Student: The target is a DUF982 domain-containing protein from the Rhizobium/Agrobacterium group.

Target sequence: MRGATSGIFNVDQMNVIRDAHLDWCAEQSIDPGSPVGQQAAKMMFEAFENGHRDRAELIQACDAFVAARQEAVRLGAPAISSNAAD

Starting nanobody sequence: QVQLQESGGGLVQPGGSLRLSCAASGFTDIIYYDSWVRQAPGEGREWVSTIDSFGTTKYYADSVEGRFTIARDNVKNTLYLLMDSLKSDDTAVYYCARVTRTDSGGYRTYWGQGTQVTVSS

Every structure and change in binding discussed here is predicted rather than measured.

What does the binder mutation D52N do?

Tutor: It ranks far better than the start and becomes the baseline. In CDR2, D52 has no steady partner, whereas N52 hydrogen-bonds to the target's E46. A neutral amide probably suits that acidic neighbor better than another negative charge. The gain comes despite binder R45 and Y59 losing contact with target L75 and F65, respectively.

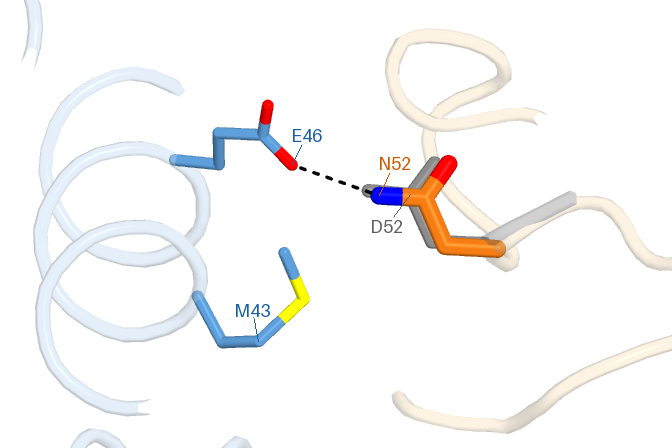
D52N, with the old side chain gray, the new one orange, and target M43 and E46 blue. These views use one predicted model apiece and draw its polar contacts as dashes; the text counts only contacts that most of the models share.

Student: What about Y33F, in CDR1?

Tutor: It is predicted to strengthen binding. The ring keeps its contacts with target A64, F65 and A68 and adds M43. This helical patch is nonpolar, so it plausibly prefers a ring without the hydroxyl. The baseline now carries D52N/Y33F.

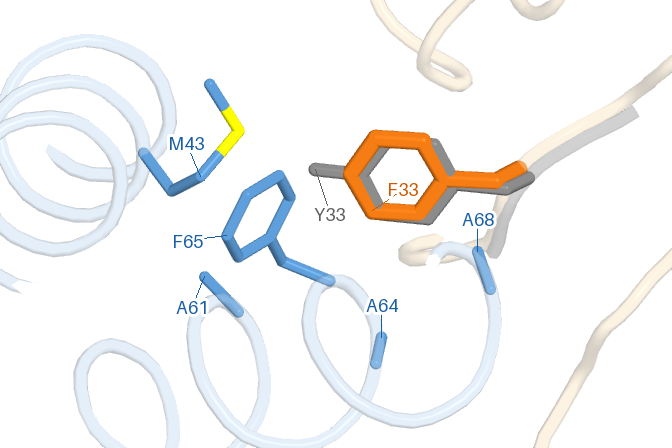
Y33F among target M43, A61, A64, F65 and A68.

Student: And R101D, in CDR3?

Tutor: That is computed to be strongly unfavorable. Binder R101 lies against target Q60 and hydrogen-bonds to it, while aspartate only grazes Q60, probably lacking the reach and the donor groups. Binder R45 regains target L75, but the baseline stays.

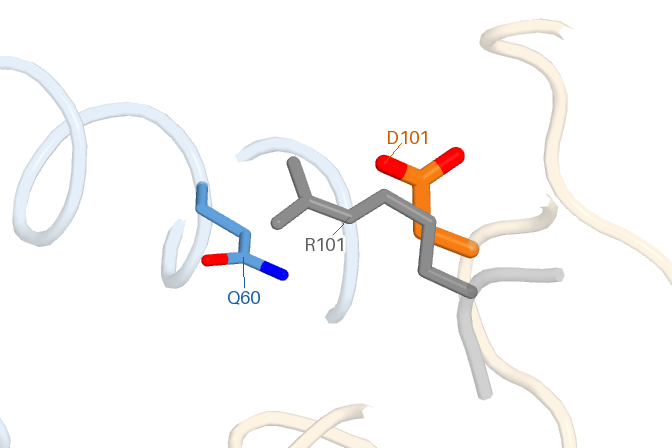
R101D beside target Q60.

Student: How does T57H/R101T fare?

Tutor: It ranks far worse. In the baseline, CDR2's T57 touches target M43 and hydrogen-bonds to E46, while binder R101 engages target Q60. The variant cannot be placed reliably, so its contacts are unknown and neither mutation can be blamed alone.

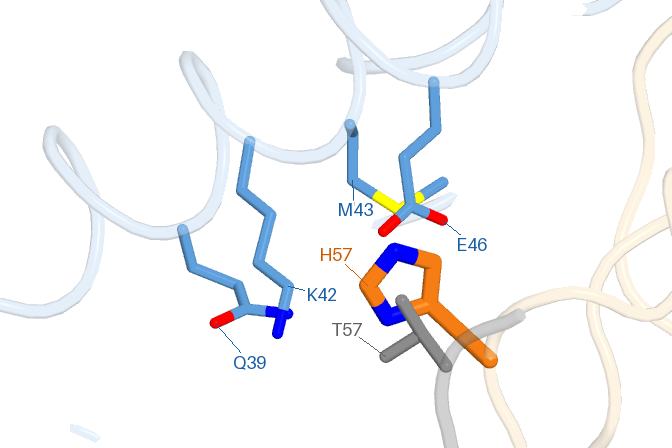
T57H with target Q39, K42, M43 and E46.

Student: What if the binder gets just R101A?

Tutor: It is much less likely to bind, by the model. No dependable pose emerges, but a methyl group cannot supply arginine's hydrogen bond to target Q60, which may explain the drop.

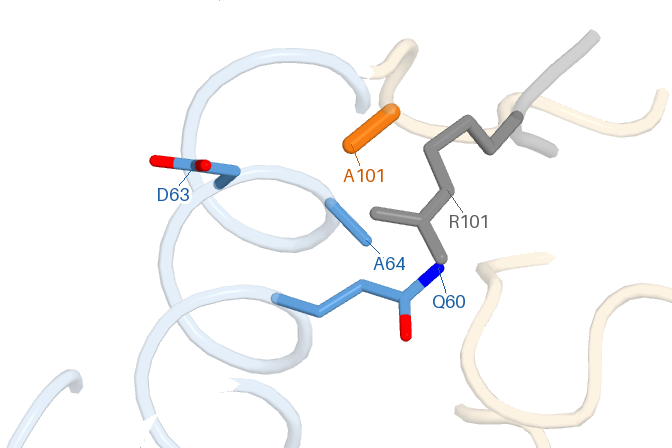
R101A near target Q60, D63 and A64.

Student: What happens with Y59E, in CDR2?

Tutor: Binding is predicted to weaken sharply. Tyrosine hydrogen-bonds to target Q39 and rests against F65. Glutamate trades those contacts for a salt bridge with target R69, and that charge pair apparently cannot make up for the ring and its hydroxyl.

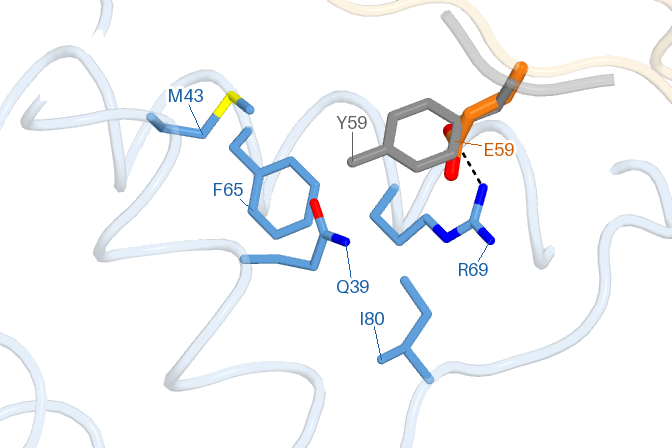
Y59E with target Q39, M43, F65, R69 and I80.

Student: And V99Y/T109H, both in CDR3?

Tutor: The pair ranks far worse. Binder V99 fits against target A67, A68 and E71, and binder T109 touches and hydrogen-bonds to that same glutamate. Larger rings might crowd the helix, but the variant's placement is uncertain and the two effects cannot be separated.

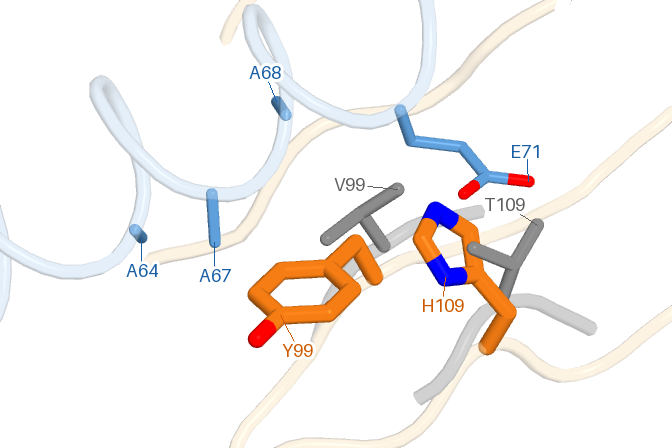
V99Y/T109H alongside target A64, A67, A68 and E71.

Student: What does Y107E do in that loop?

Tutor: The variant is expected to be a much weaker binder. Tyrosine lies across target D63, A64 and A67. Glutamate would bring a negative charge near D63, so repulsion is plausible, although there is no trustworthy pose to confirm it.

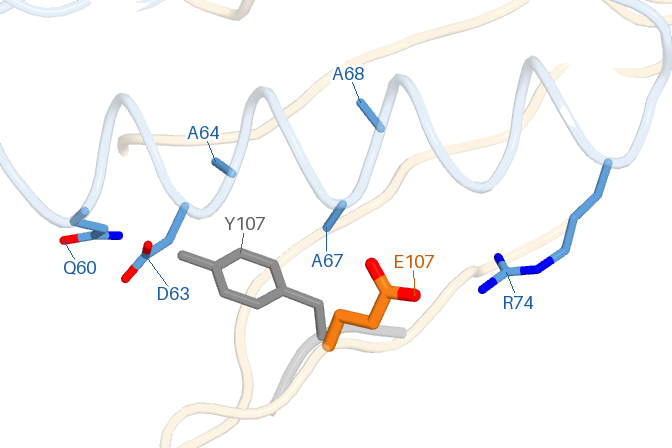
Y107E laid onto the baseline's pose, with target Q60, D63, A64, A67, A68 and R74.

Student: How about T50E/Y107H?

Tutor: That ranks worse than the baseline. In CDR2, T50 only brushes target R69, while E50 forms a salt bridge with it. Binder H107 keeps tyrosine's contacts with target D63, A64 and A67, and binder R45 picks up target L75. The contacts do not explain the decline, and neither mutation is isolated.

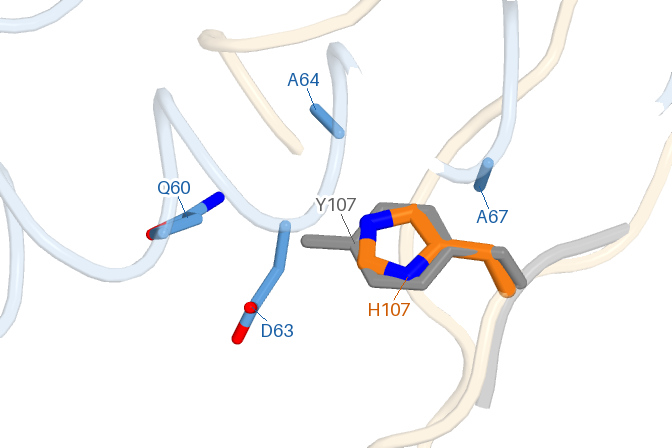
Y107H with target Q60, D63, A64 and A67.

Student: What comes of D29L/T109Q?

Tutor: It is computed to be highly unfavorable. In CDR1, leucine's side chain cannot reproduce D29's hydrogen bond to target Q60, and in CDR3, the longer glutamine may disturb T109's bond to target E71. Either could matter, since the model settles on no clear arrangement.

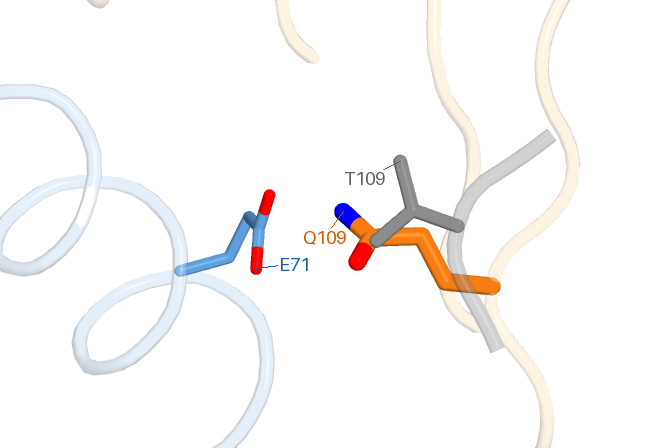
T109Q beside target E71.

Student: And D29Q by itself?

Tutor: It is predicted to weaken binding. The binder's aspartate hydrogen-bonds to target Q60, whereas glutamine finds no lasting contact. Being polar seems insufficient here, and aspartate's length or charge may matter.

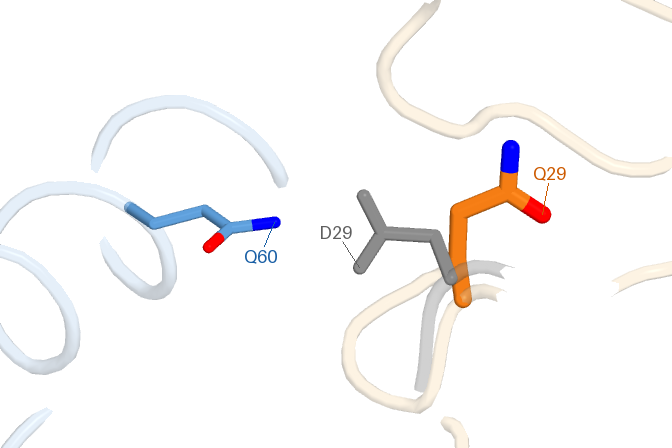
D29Q near target Q60.

Student: What about R101I?

Tutor: It ranks far worse. Isoleucine touches target Q60, D63 and A64, but arginine's hydrogen bond is gone. Binder D29 and I31 also lose their contacts with Q60, and binder Y107 leaves target D63 while gaining a hydrogen bond to E71. Alongside the aspartate and alanine variants, this suggests that the position needs a long hydrogen-bond donor.

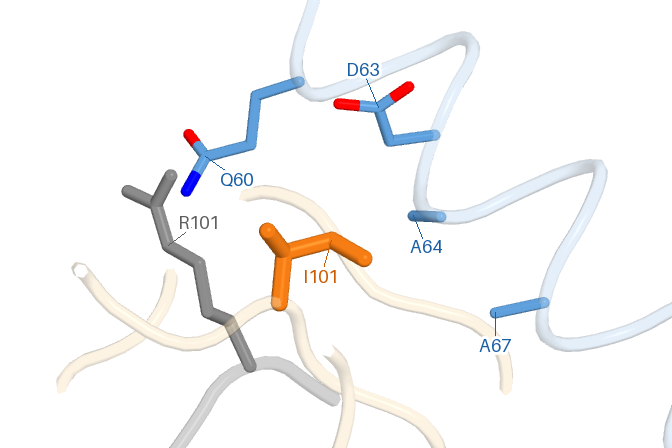
R101I among target Q60, D63, A64 and A67.

Student: How does I31P, in CDR1, turn out?

Tutor: By the model, it makes binding far less likely. Isoleucine nestles against target H52, Q60 and A61. Proline may give up that fit or bend the loop, though the variant's pose is too uncertain to tell.

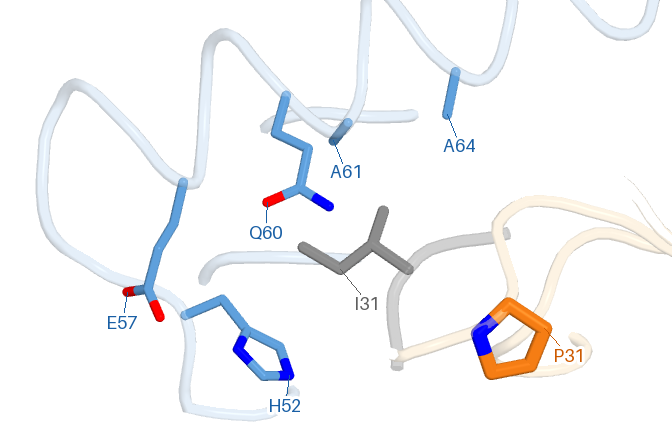
I31P laid onto the baseline's pose, with target H52, E57, Q60, A61 and A64.

Student: And Y59I?

Tutor: A much weaker binder is expected, with no reliable placement. Isoleucine is nonpolar, but it has neither the hydroxyl for target Q39 nor the ring for F65. As with glutamate, the loss of tyrosine's combined roles is a likely cause.

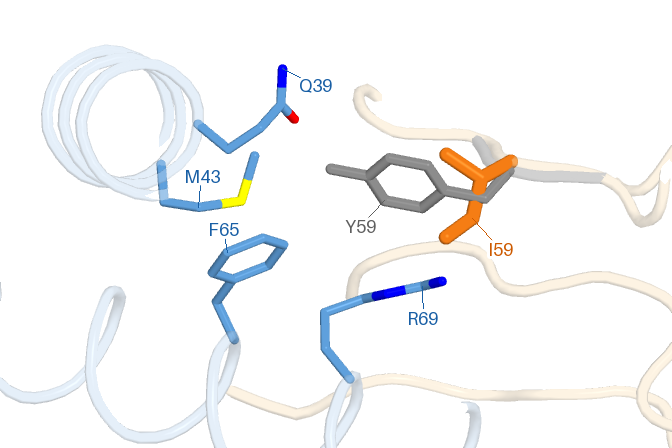
Y59I laid onto the baseline's pose, with target Q39, M43, F65 and R69.

Student: What does the binder mutation N52W do?

Tutor: It ranks far worse, so asparagine stays. Tryptophan still hydrogen-bonds to target E46 and adds contacts with M43, A47 and A61. However, binder I31 loses target H52, and binder F54 loses target E46. The bulky ring may make room for itself at its neighbors' expense.

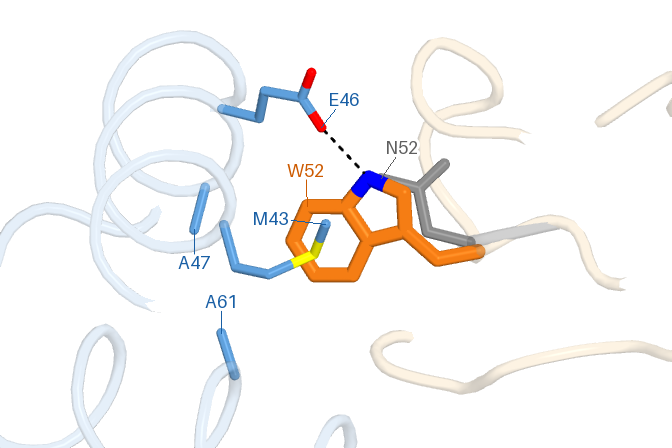
N52W among target M43, E46, A47 and A61.

Student: What about I30P/Y107N?

Tutor: It is computed to be favorable, and both mutations join the baseline. In CDR1, P30 touches target H52 as isoleucine does. In CDR3, N107 keeps target A64, gives up D63 and A67, and gains a hydrogen bond to Q60. Binder R45 gains target L75, while binder D29, V99 and W111 lose their links to target Q60, E71 and L75, respectively. Proline might steady its loop, or the new hydrogen bond might help, but neither mutation can take the credit alone.

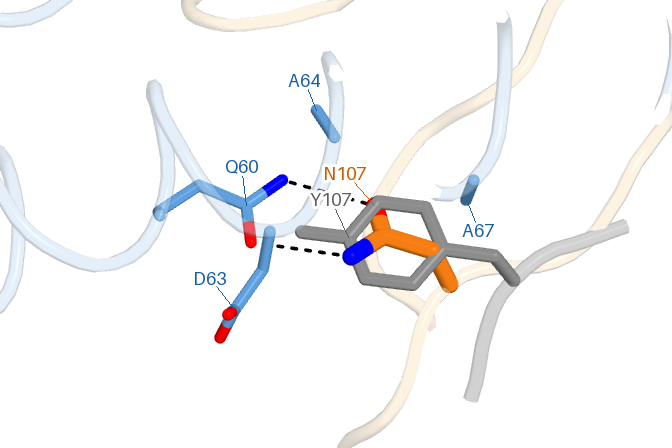
Y107N with target Q60, D63, A64 and A67.

Student: Which design ranks best overall?

Tutor: The one carrying I30P/Y33F/D52N/Y107N, which ranks far better than the start and has a confidently predicted interface.

Its sequence: QVQLQESGGGLVQPGGSLRLSCAASGFTDPIYFDSWVRQAPGEGREWVSTINSFGTTKYYADSVEGRFTIARDNVKNTLYLLMDSLKSDDTAVYYCARVTRTDSGGNRTYWGQGTQVTVSS

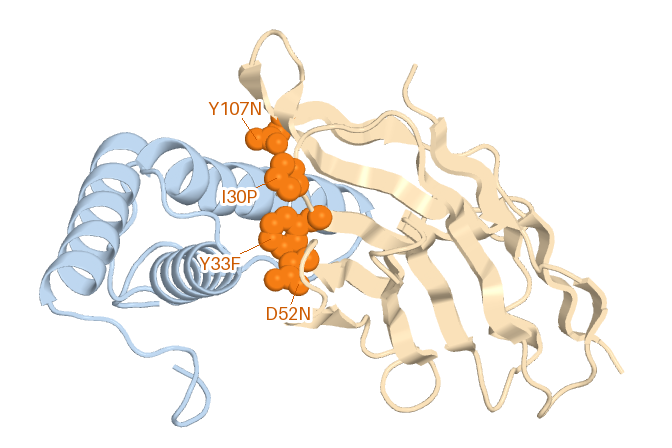
The final complex, with the target pale blue, the binder pale orange, and the side chains of I30P/Y33F/D52N/Y107N as orange spheres.

Student: What does this target want from a binder?

Tutor: The predictions favor nonpolar contact along its alanine-rich helical surface. Binder F33 covers target M43, A64, F65 and A68, and the compact binder V99 meets target A67 and A68. Binder P30, I31 and F54 gather around target H52, while framework V37, R45 and W47 meet target L75.

They also favor well-placed hydrogen bonds. Target E46 pairs with small neutral side chains at binder N52, T56 and T57. Target Q60 pairs with the binder's long R101 and, in the best design, N107. Binder Y59 offers a hydroxyl to target Q39 and a ring to F65. Aspartate is preferred to glutamine at binder position 29, though its hydrogen bond is absent from the best design.

On the binder, the predictions argue against acidic residues at 52, 59, 101 and 107, tryptophan at 52, proline at 31, and smaller replacements for R101 or Y59. Added contacts alone are a poor guide, since both variants that gain a salt bridge to target R69 rank below their baseline.